The target is a plasmid stabilization system protein from Alphaproteobacteria.

Target sequence: MTEERFEVELTQGAEDDLETIHVYLAEHRSAEAAESLLDAFLEKIHTLERYPDRGSIPKELETLGIREFRQVLLDPYRLIYRVIGSKVFILVIADGRRDMQALLERRLLAR

Starting nanobody, numbered sequentially along the chain: DVQLQASGGGSVQAGGSLRLSCVASQNVSLSYNAGWYRQVPGSQRERVALIYFHLPLYAGSVEGRFTISRDNAKNSIYLQMNNLKPEDSAVYYCRAYGPGDYWGQGTQVTVSS

Structure prediction before any mutation:
């Protein structure tokens, strides 16, 4: 009937991740590459506003019995998020070629 | 009709300051990506400053001189421009890019030597 829309928010950690990636790309690739990343990220946010259930469950967490987080890919980055009610919280943005097990345990499961 | 209204432009001598304002209508969100672009005739519009969620990002040419801010209660963004230079002269446009893509009409900034 009425199509549900989710409000997407970034945690402080995810905002810090994005800034770190933006600075890295601007320094090591180009200002244009860094800006293109921001535009591509917003397009993924638009998908999450409508279809947050389409993200997969991170395997690093699923093997621990943790299924409350989902992810979408912006190659090579993984955007890890959680859906609570009508809101999507993006918690981690990270290069998926890293040791994601340790990162996700530290960022999502630690106090 | 007009969903973003920019104001605050004007003429100022080099070294001076101006503060731009952009007011969004209630149906326009400034929460995702909102900011300022500028354009001189014959050139492409360039990104000046934006707030990406809560993260302010600046073009290198204005960093340290310009400050972007957002007031959610007034559904507005601002650009404080200090130590203005003649090369900052341009039409300044605000943009809200989130659950829609909206542009303001523009406000002229002219910086004289």
């Amino acid at each position: 009937m009425t199509e549900e829309r989710f409000e997407v928010e970034l945690t402080q950690g995810a905002e810090d991740d994005l800034e770190t990636i933006h600075v890295y790309l601007a320094e090591h690739r180009s200002a244009e590459a860094a800006e293109s990343l921001l535009d591509a990220f917003l397009e993924k946010i638009h998908t999450l506003e409508r279809y947050p259930d389409r993200g997969s469950i991170p395997k690093e967490l699923e093997t621990l019995g943790i299924r409350e987080f989902r992810q979408v890919l912006l190659d090579p980055y993984r955007l890890i998020y959680r859906v609570i009610g009508s809101k999507v919280f993006i918690l981690v943005i990270a290069d998926g070629r890293r040791d994601m097990q340790a990162l996700l345990e530290r960022r999502l499961l630690a106090r | 009709d007009v969903q973003l209204q920019a104001s605050g432009g004007g003429s100022v001598q080099a070294g001076g300051s101006l503060r731009l304002s952009c007011v969004a209508s209630q149906n326009v969100s400034l929460s995702y990506n909102a900011g300022w672009y500028r354009q001189v005739p014959g050139s492409q519009r360039e990104r000046v400053a934006l707030i990406y969620f809560h993260l302010p990002l600046y073009a290198g040419s204005v960093e340290g001189r310009f400050t972007i801010s957002r007031d959610n209660a007034k559904n507005s963004i601002y650009l404080q421009m200090n130590n203005l230079k003649p090369e900052d002269s341009a039409v300044y446009y605000c943009r809200a890019y989130g659950p829609g893509d909206y542009w303001g009409q523009g406000t002229q900034v002219t910086v004289s030597s």

All structures and effects described here come from a predictive model, and real binding may differ.

## Step 1: Positions 32, 52 and 55

The binder changes tyrosine 32 to leucine, tyrosine 52 to glutamate and leucine 55 to tyrosine. In the starting design, our first baseline, Tyr32 (CDR1) touches target Leu42 and Ile45 and hydrogen-bonds to Glu49. In CDR2, Tyr52 lies against target Leu18 and Leu38, while Leu55 meets Glu19.

The combination is predicted to be severely damaging. No reliable pose emerges, though placing a charge among leucines is one plausible cause.

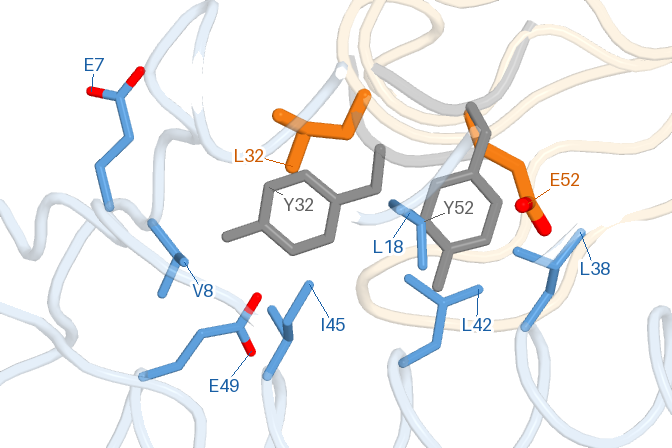
Tyrosine 32 to leucine and tyrosine 52 to glutamate, overlaid on the earlier pose near target Leu18, Leu38, Leu42 and Glu49, with old side chains gray, new ones orange and target residues blue. Each close-up shows one of several predicted models, with close polar atoms joined by dashes; the text counts only contacts that most of the models share.

## Step 2: Positions 54 and 97

Next come histidine 54 to asparagine and tyrosine 97 to isoleucine. His54 hydrogen-bonds to target Glu15, and Tyr97 (CDR3) rests on target Leu42.

Both together are predicted to be tolerated, leaving the baseline unchanged. Asn54 only grazes Glu15, while Ile97 keeps the Leu42 contact, suggesting that it needs no aromatic ring.

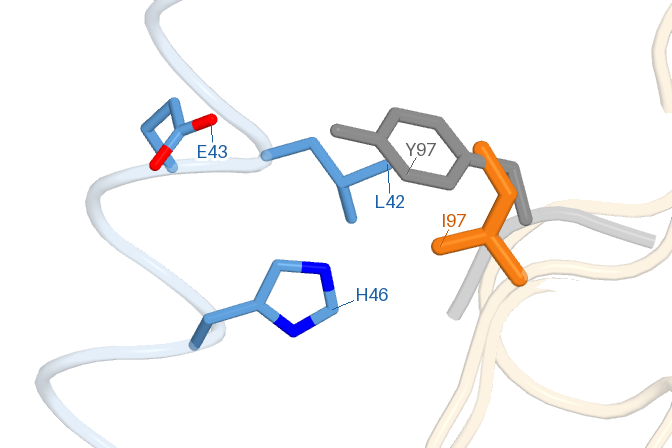
Tyrosine 97 to isoleucine beside target Leu42, Glu43 and His46.

## Step 3: Positions 33, 54 and 57

This step combines asparagine 33 to aspartate, histidine 54 to asparagine and leucine 57 to phenylalanine. Asn33 brushes target Leu42, His54 bonds to target Glu15, and Leu57 touches target His22.

The trio is predicted to be highly advantageous and becomes the baseline. Asp33 settles against Leu42, Asn54 keeps the Glu15 bond, and Phe57 reaches target Leu38 as well as His22. Binder Leu55 also gains target Leu18. Fuller packing may explain the improvement, but no single substitution can take the credit.

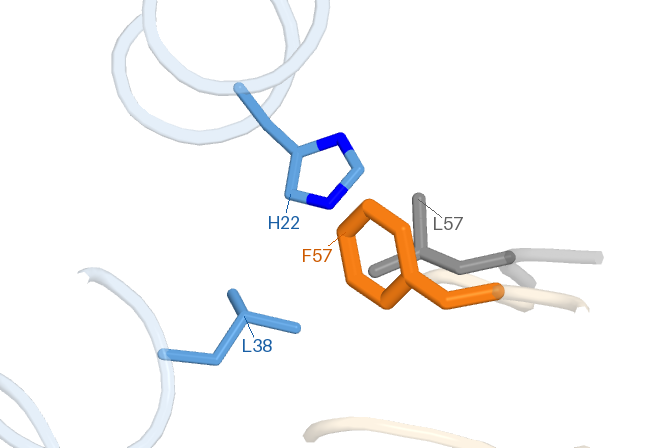
Leucine 57 to phenylalanine beside target His22 and Leu38.

## Step 4: Position 53

The lone substitution is phenylalanine 53 to tryptophan, at a CDR2 position that sits against target Leu10 and Ile45.

It is predicted to be severely damaging. Trp53 touches the same residues, so the contacts offer no explanation; the larger ring may simply fit poorly.

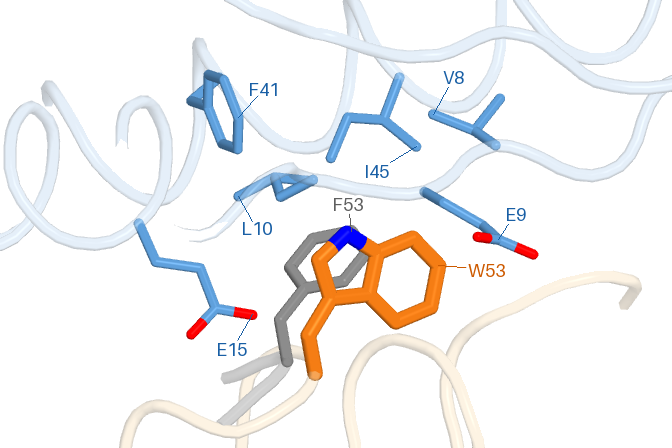
Phenylalanine 53 to tryptophan near target Leu10, Phe41 and Ile45.

## Step 5: Positions 30, 98 and 99

Here the substitutions are leucine 30 to arginine, glycine 98 to threonine and proline 99 to phenylalanine. Leu30 has no lasting partner, Gly98 skims target His46 and Glu49, and Pro99 skims Glu49.

The model predicts a damaging effect. Phe99 spreads over target Arg5, Phe6, Glu7 and Glu49, but binder Tyr32 loses target Leu42. New contacts at the edge may not repay a loss at the center.

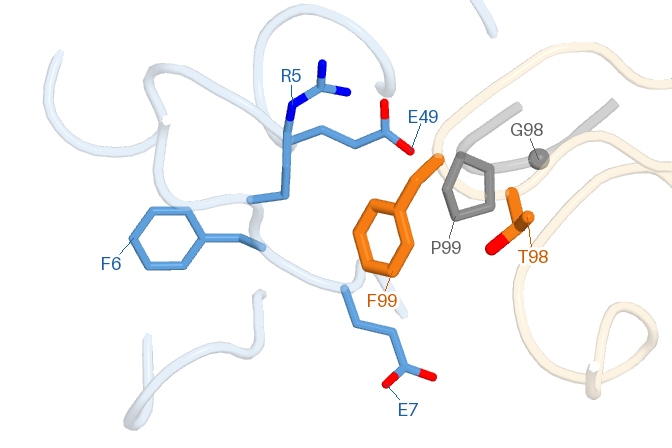
Proline 99 to phenylalanine and glycine 98 to threonine near target Arg5, Phe6, Glu7 and Glu49.

## Step 6: Position 30

Now leucine 30 to arginine is tried alone, replacing a CDR1 residue with no steady hold on the target.

This is predicted to be damaging. Arg30 reaches target Glu7, but binder Tyr32 loses a hydrogen bond to the target's Val8 backbone, and binder Asp33 leaves Leu42. The arginine may unsettle its own loop.

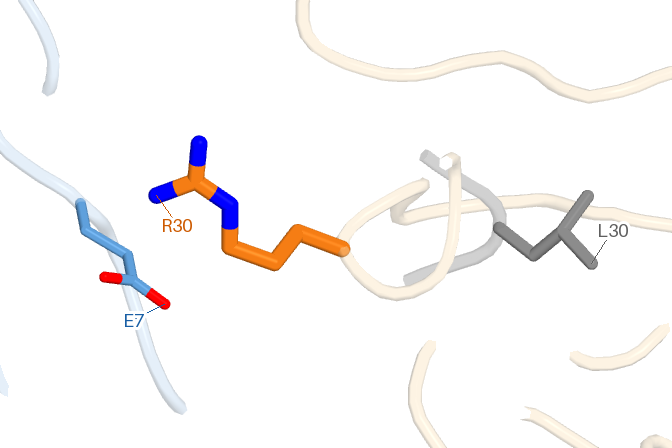
Leucine 30 to arginine near target Glu7, with the old binder overlaid on the new pose.

## Step 7: Position 32

Changing tyrosine 32 to phenylalanine removes just a hydroxyl. Tyr32 contacts target Val8, Leu42, Ile45 and Glu49, hydrogen-bonding to Glu49 and the Val8 backbone.

The loss is predicted to be severely damaging, and no trustworthy pose remains. The hydroxyl probably fixes the ring in place through its polar partners.

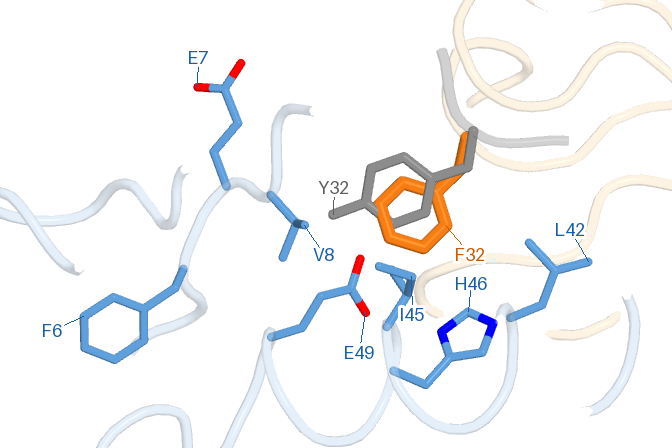
Tyrosine 32 to phenylalanine near target Val8, Leu42, Ile45 and Glu49.

## Step 8: Positions 33, 54 and 57

The binder takes aspartate 33 to tryptophan, asparagine 54 to arginine and phenylalanine 57 to asparagine. Asp33 touches target Leu42, Asn54 bonds to target Glu15, and Phe57 covers target His22 and Leu38.

Together they are predicted to be severely damaging. Without a dependable pose, crowding at 33 or 54 and lost packing at 57 remain guesses.

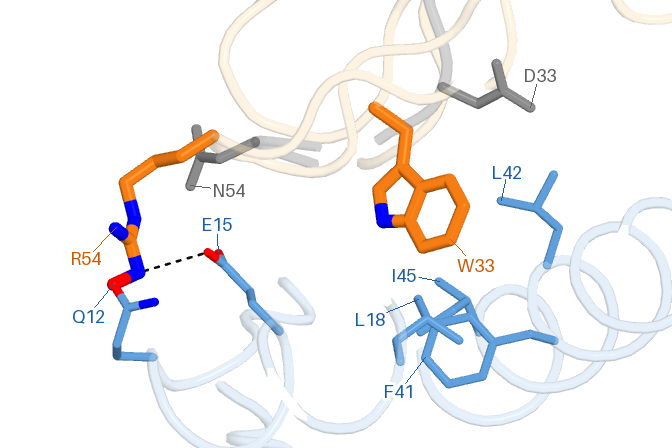
Aspartate 33 to tryptophan and asparagine 54 to arginine near target Glu15, Leu18 and Leu42.

## Step 9: Positions 30 and 52

This step pairs leucine 30 to arginine with tyrosine 52 to alanine. Leu30 lacks a regular partner, whereas Tyr52 contacts target Leu18, Leu38, Phe41 and Leu42 and hydrogen-bonds to the backbone of the last two leucines.

The pair is predicted to be tolerated, and the baseline stays. Ala52 keeps only Leu42, but the binder shifts: Arg30 forms a salt bridge with target Glu7, and Asp33 bonds to target His46. These polar contacts may offset the lost packing.

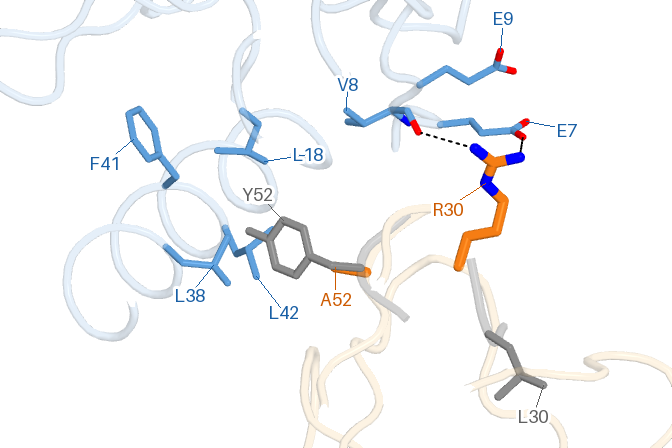
Tyrosine 52 to alanine and leucine 30 to arginine near target Glu7, Leu18, Leu38 and Leu42.

## Step 10: Positions 32, 33 and 53

The substitutions are tyrosine 32 to phenylalanine, aspartate 33 to tyrosine and phenylalanine 53 to isoleucine. Tyr32 bonds to target Val8 and Glu49, Asp33 touches target Leu42, and Phe53 meets target Leu10 and Ile45.

The predicted result is severely damaging. The binder slides, placing Phe32 among target Leu10, Leu18, Phe41 and Ile45, and binder Tyr52 loses its backbone bonds. This fits the idea that the Tyr32 hydroxyl helps position the binder.

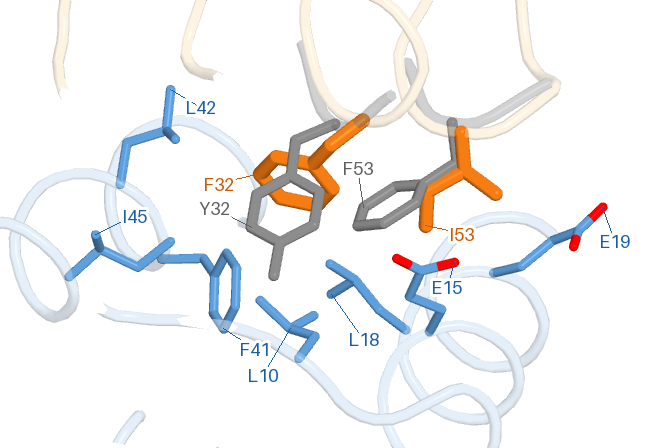
Tyrosine 32 to phenylalanine and phenylalanine 53 to isoleucine near target Leu10, Leu18 and Ile45, with the old binder overlaid on the new pose.

## Step 11: Position 97

The single change is tyrosine 97 to lysine. Tyr97 lies against target Leu42 and His46 and hydrogen-bonds to Glu43.

Lysine is predicted to be advantageous and joins the baseline. It keeps the Leu42 contact and forms a salt bridge with target Asp39. Its hydrocarbon stem and positive tip seem to suit a leucine bordered by acidic residues.

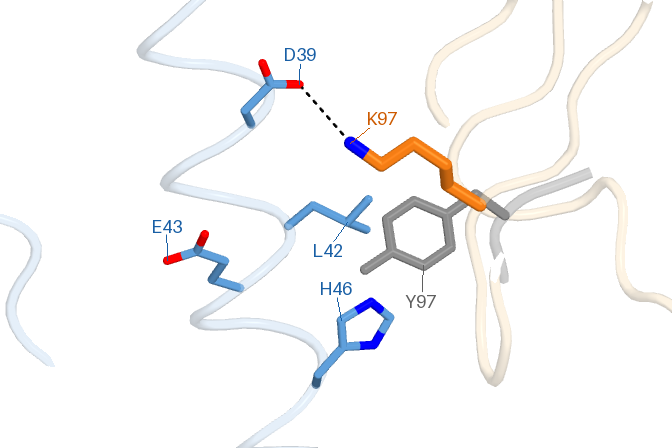
Tyrosine 97 to lysine beside target Asp39, Leu42, Glu43 and His46.

## Step 12: Position 52

Now tyrosine 52 to alanine comes alone. Tyr52 rests on target Leu18, Leu38 and Phe41 and bonds to the target backbone.

The substitution is predicted to be damaging. Ala52 touches only target Leu42, and binder Lys97 loses its salt bridge. The tolerance in step 9 may therefore have depended on Arg30 and the shifted pose.

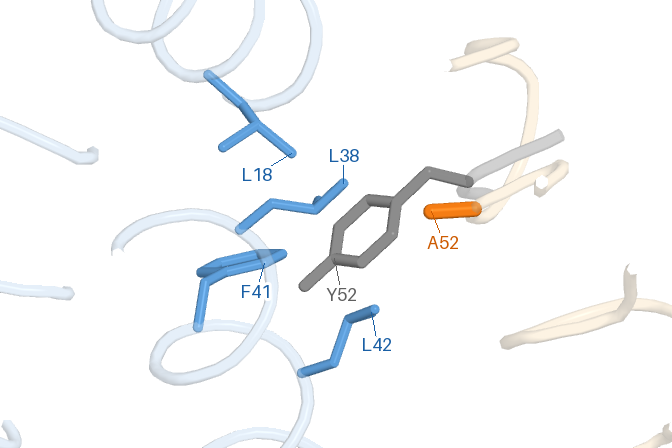
Tyrosine 52 to alanine near target Leu18, Leu38, Phe41 and Leu42.

## Step 13: Positions 57 and 99

This step makes phenylalanine 57 to leucine and proline 99 to threonine. Phe57 covers target His22 and Leu38, while Pro99 grazes target Arg5, His46 and Glu49.

The pair is predicted to be advantageous, and both are carried forward. Leu57 keeps both contacts and adds target Glu19, while Thr99 has no steady partner. Binder Phe53 gains target Leu42, though Asn54 leaves Glu15. Better seating of CDR2 or a freer CDR3 could be responsible.

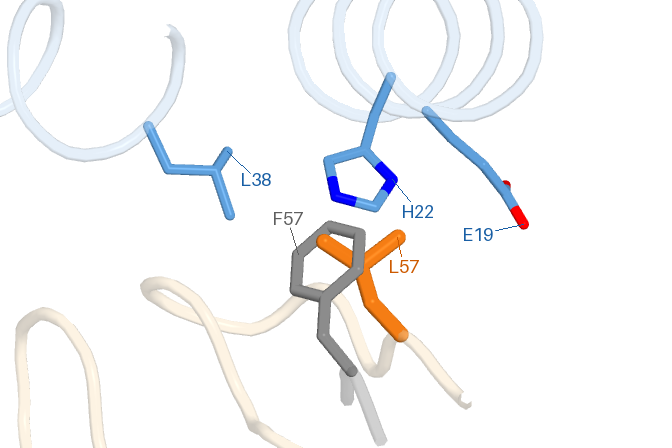
Phenylalanine 57 to leucine beside target Glu19, His22 and Leu38.

## Step 14: Positions 34, 57 and 98

Next are alanine 34 to leucine, leucine 57 to phenylalanine and glycine 98 to threonine. Ala34 makes no regular contact, Leu57 touches target Glu19, His22 and Leu38, and the Gly98 backbone bonds to target His46.

The model expects this set to be damaging. Thr98 preserves the bond, but Phe57 misses Glu19 and binder Phe53 loses target Leu42. Undoing the packing gained in step 13 may contribute.

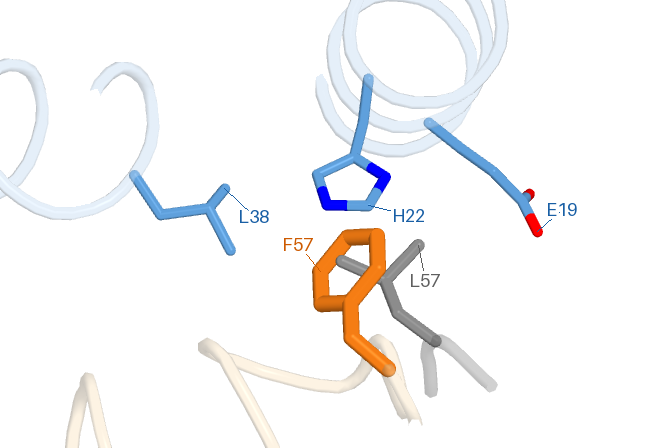
Leucine 57 to phenylalanine beside target Glu19, His22 and Leu38.

## Step 15: Positions 30, 31 and 99

The binder takes leucine 30 to arginine, serine 31 to tryptophan and threonine 99 to phenylalanine. None of the old residues steadily touches the target.

The combination is predicted to be severely damaging. Arg30 forms a salt bridge with target Glu49, but the new rings find little to hold. Binder Phe53 loses target Leu42 and binder Leu55 loses target Glu15, suggesting that peripheral bulk disturbs CDR2.

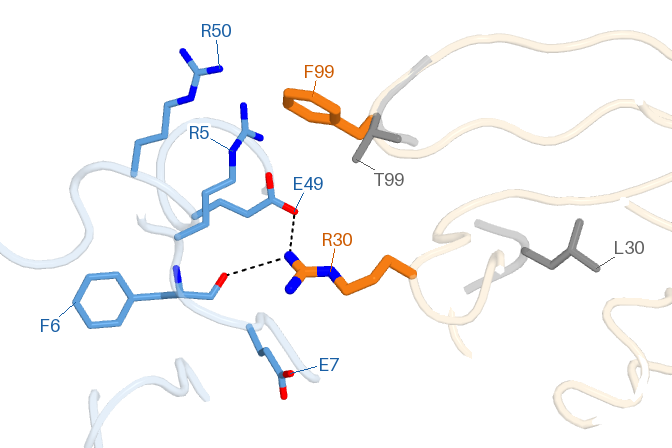
Leucine 30 to arginine and threonine 99 to phenylalanine near target Arg5 and Glu49, with the old binder overlaid on the new pose.

## Step 16: Positions 98 and 99

This step joins glycine 98 to threonine and threonine 99 to phenylalanine. Gly98 bonds to target His46 through its backbone, and Thr99 has no lasting contact.

These substitutions are predicted to be severely damaging. Phe99 lies against target Arg5, His46 and Glu49, but binder Leu50, Phe53 and Leu55 lose target Leu38, Leu42 and Glu15, respectively. Again, an edge contact seems to come at CDR2's expense.

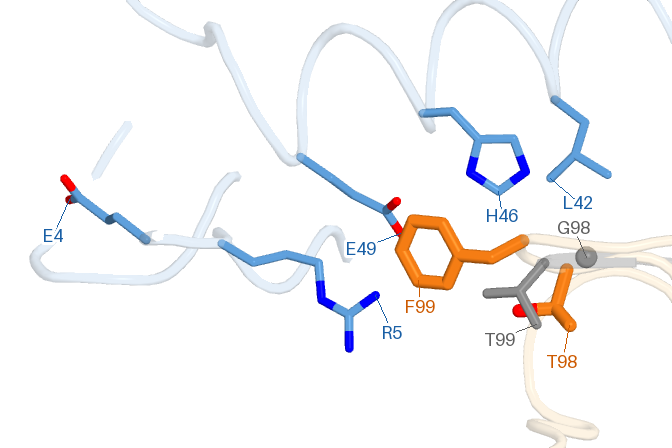
Threonine 99 to phenylalanine and glycine 98 to threonine near target Arg5, His46 and Glu49.

## What the target wants

The best design comes from step 13, and its predicted binding is far better than the start's. It carries Asp33, Asn54, Lys97 and Thr99, with Leu57 restored.

Final sequence: DVQLQASGGGSVQAGGSLRLSCVASQNVSLSYDAGWYRQVPGSQRERVALIYFNLPLYAGSVEGRFTISRDNAKNSIYLQMNNLKPEDSAVYYCRAKGTGDYWGQGTQVTVSS

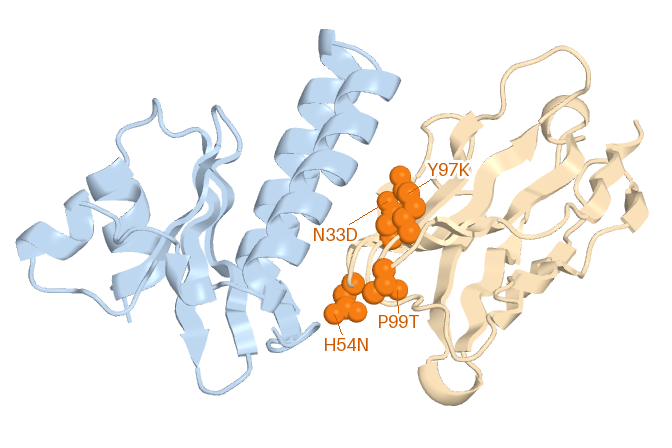
The final complex, with the target pale blue, the binder pale orange and side chains differing from the start as orange spheres.

The predictions favor covering the target's hydrophobic patch of Leu10, Leu18, Leu38, Phe41, Leu42 and Ile45 while meeting the polar groups around it. On the binder, that means tyrosine at 32 to hydrogen-bond with target Glu49, tyrosine at 52 for packing and backbone bonds, and phenylalanine at 53. Leucines at 55 and 57 cover the helix bearing target Glu19 and His22, Lys97 pairs with target Asp39, and the Gly98 backbone bonds to target His46. The case for binder Asp33, Asn54 and Thr99 is less certain, since none was tested alone and Asp33 sits near the like-charged target Asp39.

The predictions argue against removing the Tyr32 hydroxyl, enlarging Phe53 to tryptophan, or introducing Ala52 or Arg30 alone. Every variant with Thr98 or Phe99 also fared worse, though always alongside other substitutions, so added bulk there looks a poor trade for central packing.